The target is a bacterial YdcH family protein: MDMSAADPVRDELLKNNQEFRELVHQHEEHEKRLSELQHLSFPSDEEQLEETALKRQKLAIKDEIYAMMHHAQAGH

The starting antibody Fv, numbered sequentially along each chain, is: VH: QVQLVQSGAEVKKPGASVKVSCKAFGYTFTAFFIHWVRQAPGQGLEWVGWIFPPSGGTNYAQKFQGRVTMTRDTSISTAYMELSRLRSDDTAVYYCARSSPGFTSRSIWGQGTMVTVSS VL: DIQMTQSPSSVSASVGDRVTIACRASESVVRFLNWYQQRPGKAPQLLIYAASKLASGVPSRFSGSGSGTDFTLTINSLQPEDFATYYCQQNFLTTLTFGGGTKLEIK

This is the structural model for those sequences.
Amino acid sequence: MDMSAADPVRDELLKNNQEFRELVHQHEEHEKRLSELQHLSFPSDEEQLEETALKRQKLAIKDEIYAMMHHAQAGH
Amino acid sequence: QVQLVQSGAEVKKPGASVKVSCKAFGYTFTAFFIHWVRQAPGQGLEWVGWIFPPSGGTNYAQKFQGRVTMTRDTSISTAYMELSRLRSDDTAVYYCARSSPGFTSRSIWGQGTMVTVSS
Amino acid sequence: DIQMTQSPSSVSASVGDRVTIACRASESVVRFLNWYQQRPGKAPQLLIYAASKLASGVPSRFSGSGSGTDFTLTINSLQPEDFATYYCQQNFLTTLTFGGGTKLEIK
């Protein structure tokens, strides 16, 4: 399942489901912070730990986004 | 609207097992992690573990590893926690809670299930 | 497991006071630290996430700060409805750990 902006199921959930909007927002915030961390030339130990934790949390958020989209498609 | 409804109070003897249920209403059960948290009388909160209903994947606190099993039945939107080889210090209220991985909004908790372990 | 230590275990304060509650992790949790409020007879409710971000609907008199191992919850201008027990909770990796709680009693 593709989470891209062109997916009609994603568009419908964004329009009509506050929980889905929050998940997408959280995913985007994690991606933004990860991008910042991944551009560091000499990341500190703390920054490396943050990167590891954010990757795991982003994966869990993505699973929830995918599950909501899959459930919505199954109702067709 | 959105709620988690748990099974009723249980009284058990040491060495027995207990299975607590948590039925979800008003949201997509298969989209969110379910956490189990307990609270002994007059004590603080203690995380037991989580289950992700689509896959059935679980993660348990180290203290409970080997004694707890979390399952679900997606056809009836119900999560379960089973704790075996009960001891008196397992006496607690057991909560199920829905949260997202960010733990940020929509923190929905069940009403709690009192489990009393006494000889 | 990462252990979370809260202090004080209880505090008495008057309406309008500023109250500060501390939480210490046994190892760095970076900023993956939440605060919960539990009113008597009720399930806990999320107050603060990511160390300093307010959950939806939480009044601005609540604030959180800290990173690494040392964290603080502050209530500016205590209100009667703030009578509750407060818990910190780390969600750094795949496990979660709560602090022991701080009971706030209103004089």

All structures and binding effects here are inferred by computation rather than observed.

Problem: With the starting design as the reference, what is the effect of G to A at heavy position 57 and S to L at heavy position 99?

Solution: The candidate ranks far higher and becomes the reference. Neither new residue, in CDR-H2 and CDR-H3 respectively, holds a steady target contact. Elsewhere, heavy S100 gains a hydrogen bond to target E64, and light K53 loses its salt bridge to target E29. The benefit may come indirectly through loop shape, and cannot be assigned to either edit.

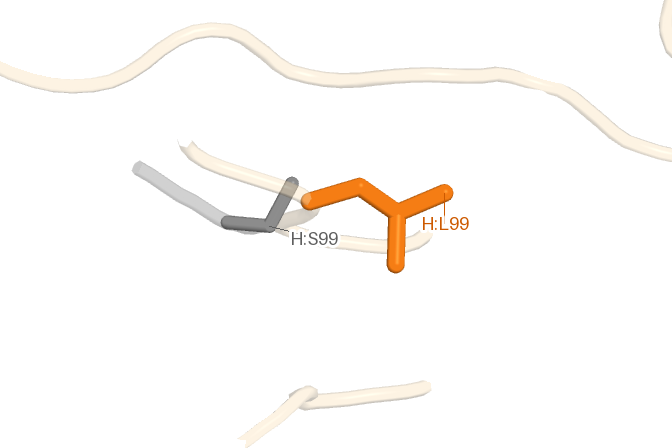
S to L at heavy position 99, with the old side chain gray and the new orange; target residues, otherwise blue, are too distant to appear. Throughout, dashed lines are the polar contacts of just the one model drawn; the description keeps to bonds found in a majority of the models.

Problem: What follows from F to L at light position 92 and T to I at light position 94?

Solution: The modelled interaction gets much weaker, so the reference stays. In its CDR-L3, light F92 rests against target L49 and A53 and forms a backbone hydrogen bond with target R56, which light T94 grazes. The candidate cannot be placed reliably, so its contacts offer no explanation.

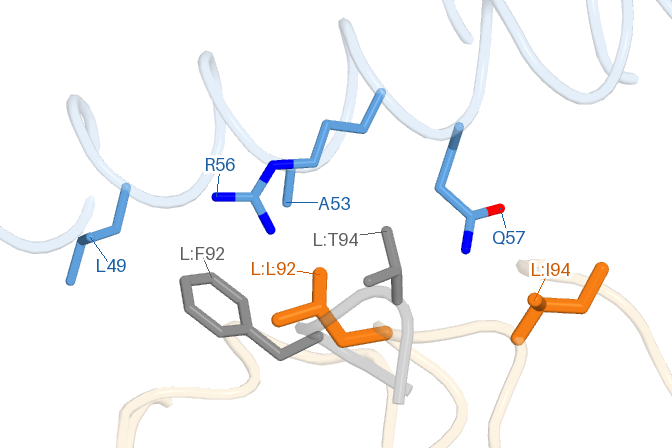
The edits at light positions 92 and 94, with target L49, A53 and R56.

Problem: How does R to Y at light position 31 fare alongside F to L at light position 92?

Solution: This candidate ranks higher, and both edits enter the reference. In CDR-L1, light R31 has no stable contact, whereas Y31 both packs against and hydrogen-bonds to target E50, as a ring bearing a hydroxyl can. The smaller light L92 keeps only the contact with target L49. Heavy P101 and T104 add packing on target Q57 and Q26, respectively. The tyrosine is a plausible source of the gain, though it is not tested alone.

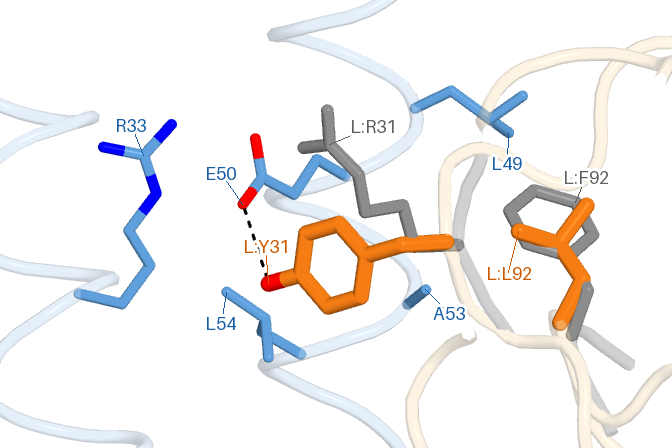
The edits at light positions 31 and 92, with target R33, L49 and E50.

Problem: What happens with S to N at heavy position 100 and V to G at light position 30?

Solution: The candidate ranks far lower and is dropped. It has no trustworthy pose. In the reference, heavy S100 hydrogen-bonds to target E64, and light V30 nestles against target E46, L49 and E50. Glycine removes that side chain and may loosen the loop, while asparagine may fit poorly in the serine's place.

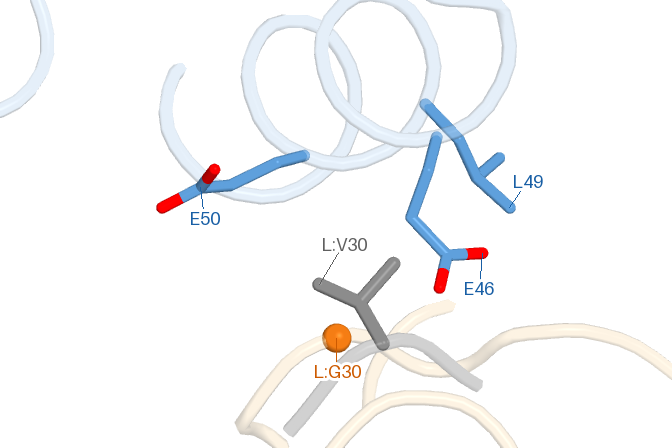
V to G at light position 30, overlaid on the reference pose beside target E46, L49 and E50.

Problem: What comes of F to R at heavy position 103 and L to E at light position 93?

Solution: The ranking is about level, and the reference stands. Heavy F103 covers target E19, E22 and L23, while arginine instead makes a backbone hydrogen bond with target Q26. Light L93 packs against target A53 and R56, but glutamate only skims R56 despite their opposite charges. New contacts from light S28 and L92 may offset the lost packing.

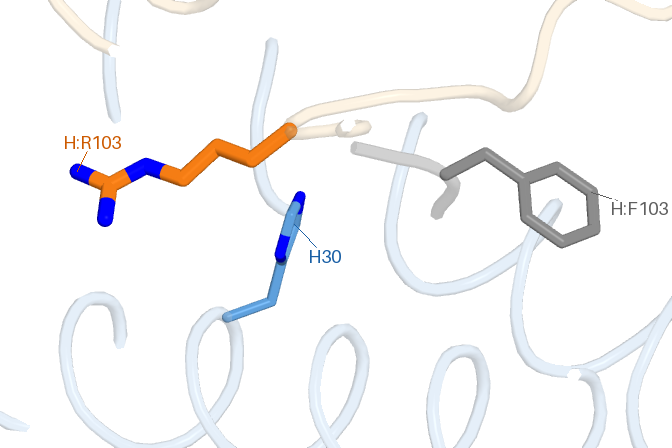
F to R at heavy position 103, with target H30.

Problem: How do S to N at heavy position 105 and T to W at light position 94 compare with the reference?

Solution: The modelled interaction is about as strong, and neither edit is kept. Heavy N105 loses the serine's faint touch on target E22. Light W94 retains packing on target R56 and extends it to A60, so a large ring seems to fit here without evident benefit.

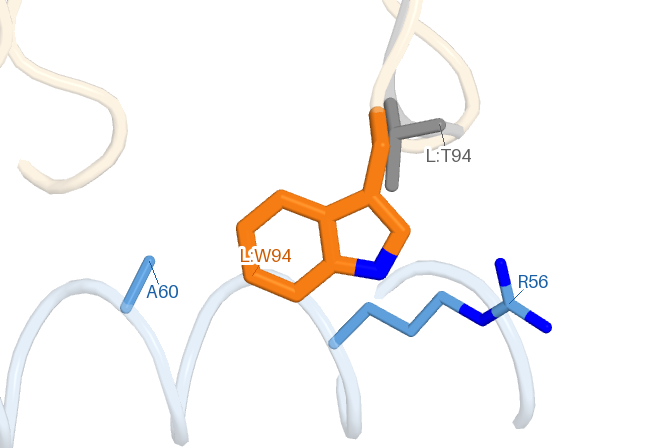
T to W at light position 94, with target R56 and A60.

Problem: Where does a candidate with T to K at heavy position 104 and Y to F at light position 49 rank?

Solution: It ranks about even with the reference, which stays. Heavy T104 has a backbone hydrogen bond with target E22 and leans on target Q26, which the framework residue light Y49 also brushes. Neither replacement keeps a steady contact, suggesting that these are dispensable or offset by heavy F32 reaching target E19.

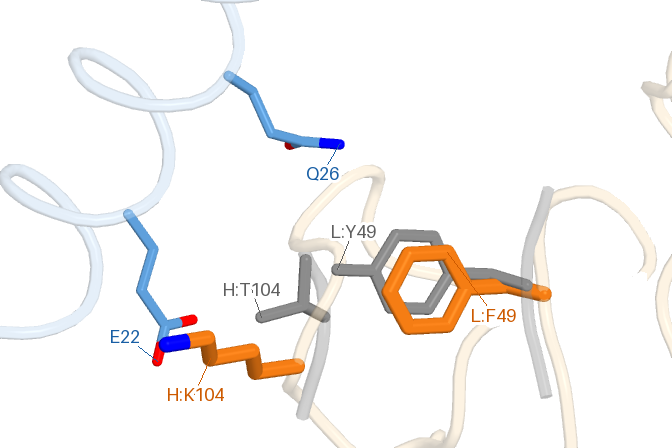
The edits at heavy position 104 and light position 49, with target E22 and Q26.

Problem: What do F to H at heavy position 52 and G to V at heavy position 102 do?

Solution: The rank hardly moves, so neither carries forward. Valine turns the glycine's glancing contacts into packing against target Q26, H30 and I61. However, heavy H52 loses the phenylalanine's contact with target D63, and heavy A31 and F33 shed some packing. Gains and losses plausibly cancel.

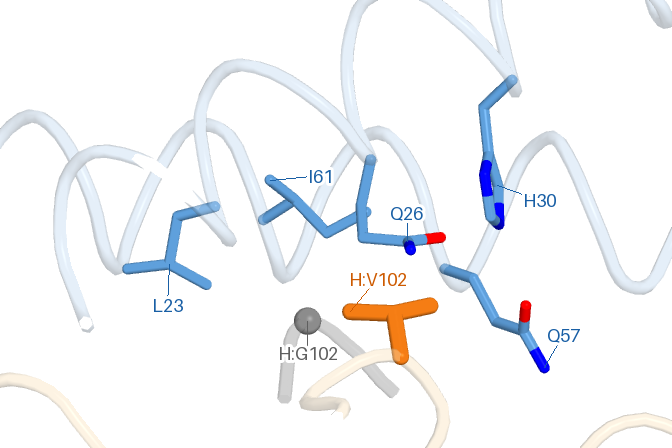
G to V at heavy position 102, with target Q26, H30 and I61.

Problem: What if G to V at heavy position 102 comes with L to D at light position 93?

Solution: The modelled interaction stays much the same, as does the choice of reference. Heavy V102 reaches target H30 and I61, but light D93 trades the leucine's packing for a marginal touch on target R56. Like glutamate, aspartate forms no salt bridge here.

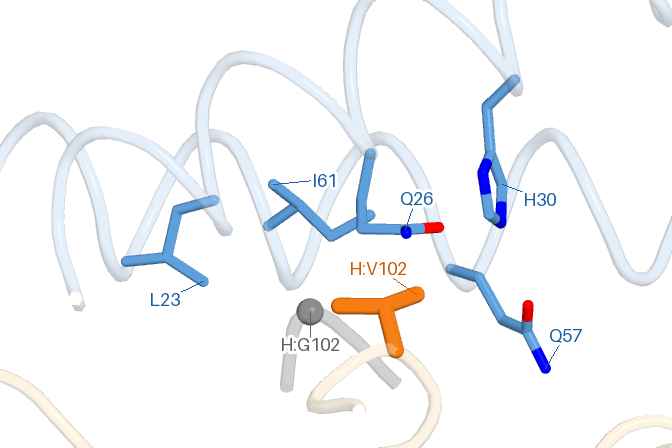
G to V at heavy position 102, with target H30, Q57 and I61.

Problem: How does the design respond to G to Y at heavy position 102 and S to T at heavy position 105?

Solution: It ranks about the same, and the edits are set aside. Heavy Y102 lies against target Q57 and I61, while the slight contact at heavy position 105 moves from target E22 to Q18. The ring may compete with its neighbours, since heavy P101 loses target Q57, and heavy F32 and S100 lose target E64.

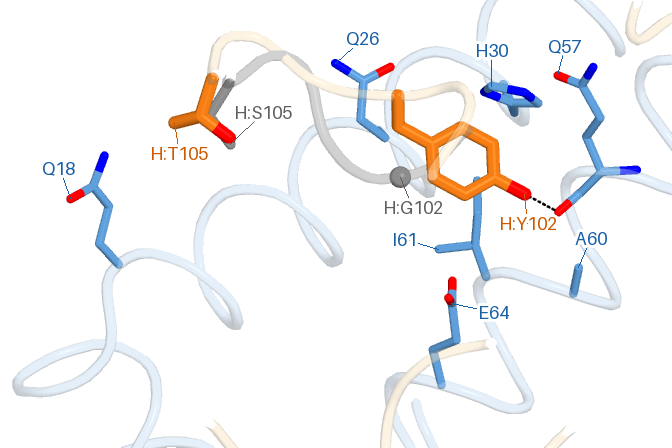
The edits at heavy positions 102 and 105, with target Q18, Q57 and I61.

Problem: What results from G to V at heavy position 102 and Y to R at light position 31?

Solution: The modelled interaction gets weaker, and the reference holds. Heavy V102 packs against target H30, Q57 and I61. Light R31 replaces the tyrosine's packing and hydrogen bond with a salt bridge to target E50, but sits near the likewise positive target R33. Since the valine also appears in level candidates, the arginine is the likelier cause, perhaps through repulsion and lost ring packing.

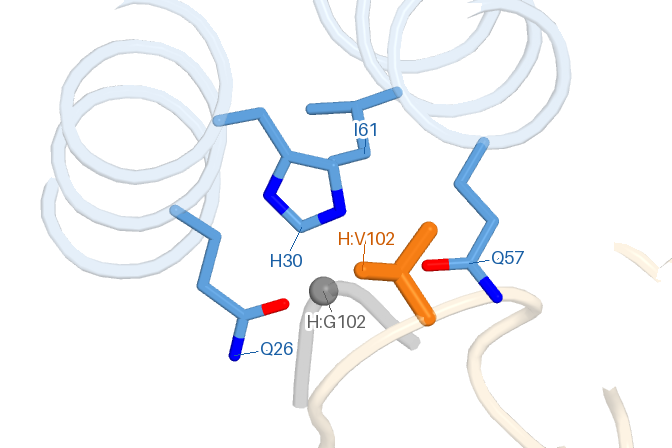
G to V at heavy position 102, with target Q26, H30, Q57 and I61.

Problem: How do P to Y at heavy position 54 and R to Y at heavy position 98 fare?

Solution: The candidate roughly ties and is not adopted. Heavy Y54 packs against target A67 and H70, where proline only grazes A67. Heavy Y98 gives up the arginine's salt bridge to target E19, but heavy R106 takes over that pairing, which may cushion the loss.

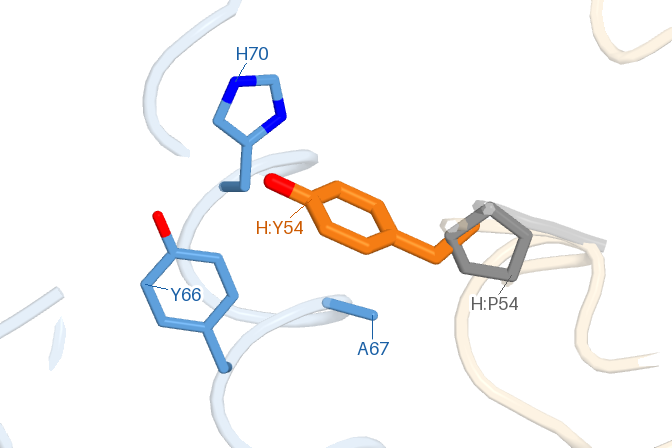
P to Y at heavy position 54, with target Y66, A67 and H70.

Problem: What is the effect of F to K at heavy position 103 and T to I at light position 94?

Solution: The candidate ranks far lower and is discarded. No dependable pose shows what replaces the packing of heavy F103 on target E19, E22 and L23, or of light T94 on target R56. Both candidates carrying light I94 fall sharply, whereas tryptophan is tolerated there. This casts suspicion on isoleucine specifically, rather than bulk, without clearing the lysine.

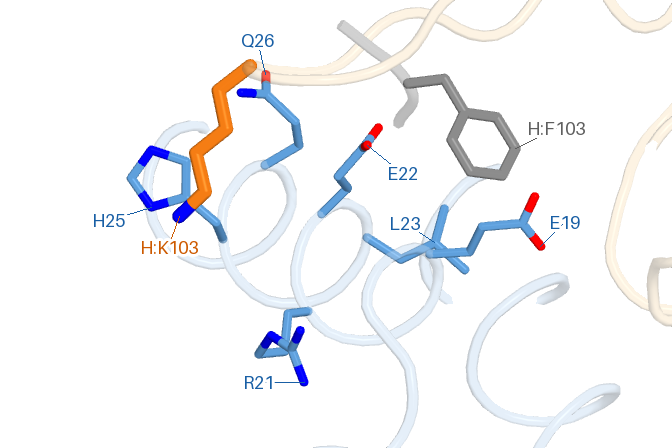
F to K at heavy position 103, overlaid on the reference pose beside target E19, E22 and L23.

Problem: What happens with Y to K at heavy position 27 and G to K at heavy position 102?

Solution: The modelled interaction is essentially unchanged, so the reference remains. In CDR-H1, heavy K27 is as peripheral as the tyrosine. Heavy K102 gains packing and a backbone hydrogen bond with target Q57, but heavy T28 and F32 lose packing, which may balance the gain.

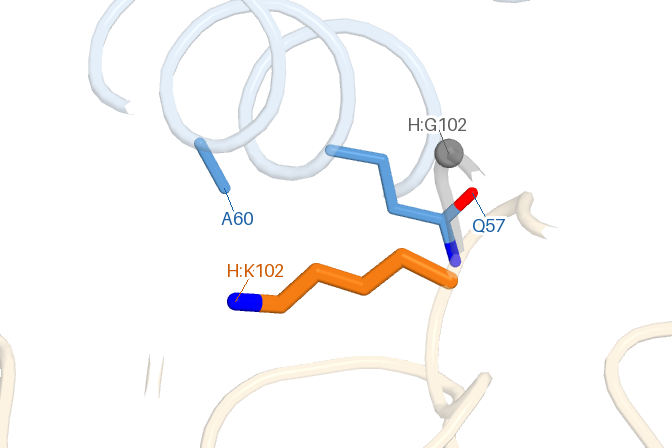
G to K at heavy position 102, with target Q57 and A60.

Problem: What comes of F to Y at light position 32 and L to W at light position 92?

Solution: The modelled interaction becomes far weaker, and both edits are rejected. Light F32 fits among target E50, A53, L54 and Q57, and light L92 meets target L49. An added hydroxyl or a bulky double ring could crowd this patch, but without a reliable pose that remains conjecture.

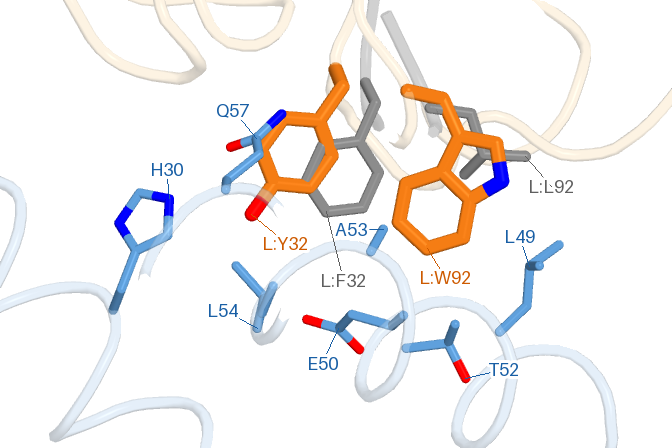
The edits at light positions 32 and 92, overlaid on the reference pose beside target L49, A53 and L54.

Problem: Where do G to V at heavy position 102 and F to R at heavy position 103 leave the design?

Solution: It ranks about level, and the reference is retained. Heavy V102 makes a backbone hydrogen bond with target Q26, while heavy R103 loses the ring's packing and merely skims target H25 and Q26. The contacts do not clearly explain why this costs so little.

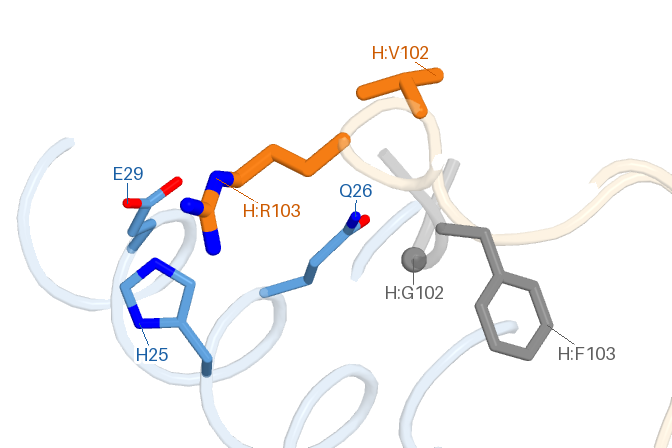
The edits at heavy positions 102 and 103, with target H25, Q26 and E29.

The best design overall is the third candidate, which ranks far higher than the start: VH: QVQLVQSGAEVKKPGASVKVSCKAFGYTFTAFFIHWVRQAPGQGLEWVGWIFPPSGATNYAQKFQGRVTMTRDTSISTAYMELSRLRSDDTAVYYCARLSPGFTSRSIWGQGTMVTVSS VL: DIQMTQSPSSVSASVGDRVTIACRASESVVYFLNWYQQRPGKAPQLLIYAASKLASGVPSRFSGSGSGTDFTLTINSLQPEDFATYYCQQNLLTTLTFGGGTKLEIK

It carries G to A at heavy position 57, S to L at heavy position 99, R to Y at light position 31 and F to L at light position 92, and its interface is confidently predicted.

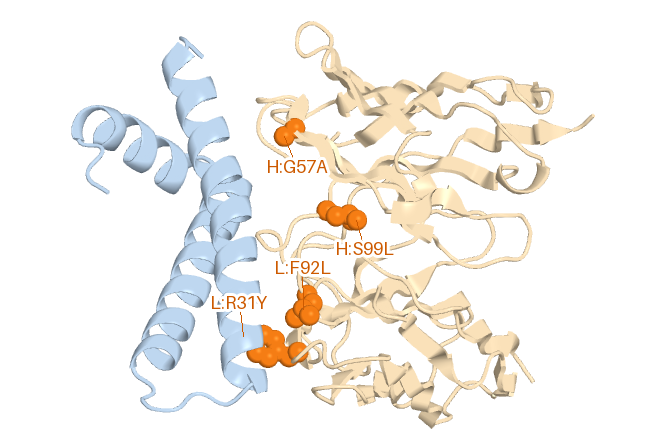
The final complex, with the target pale blue, the binder pale orange and the side chains that differ from the start as orange spheres.

Against this helical surface, the predictions favor close hydrophobic packing from the light chain on the target stretch from E46 to Q57. That means valine at light position 30, tyrosine at 31 for target E50, phenylalanine at 32 and leucine at 92. They also favor heavy A57 and L99 together, although neither makes steady contact. Aromatic heavy F32 and F33 cover target L23, A60, E64 and M68, and a CDR-H3 arginine pairs with target E19. Heavy positions 102 to 105 accept several replacements, but extra contacts there bring no higher rank, and neither do acids at light position 93.

The predictions disfavor arginine at light position 31, near target R33. They also warn against light I94, light G30 with heavy N100, and light Y32 with light W92, though each warning rests on paired edits.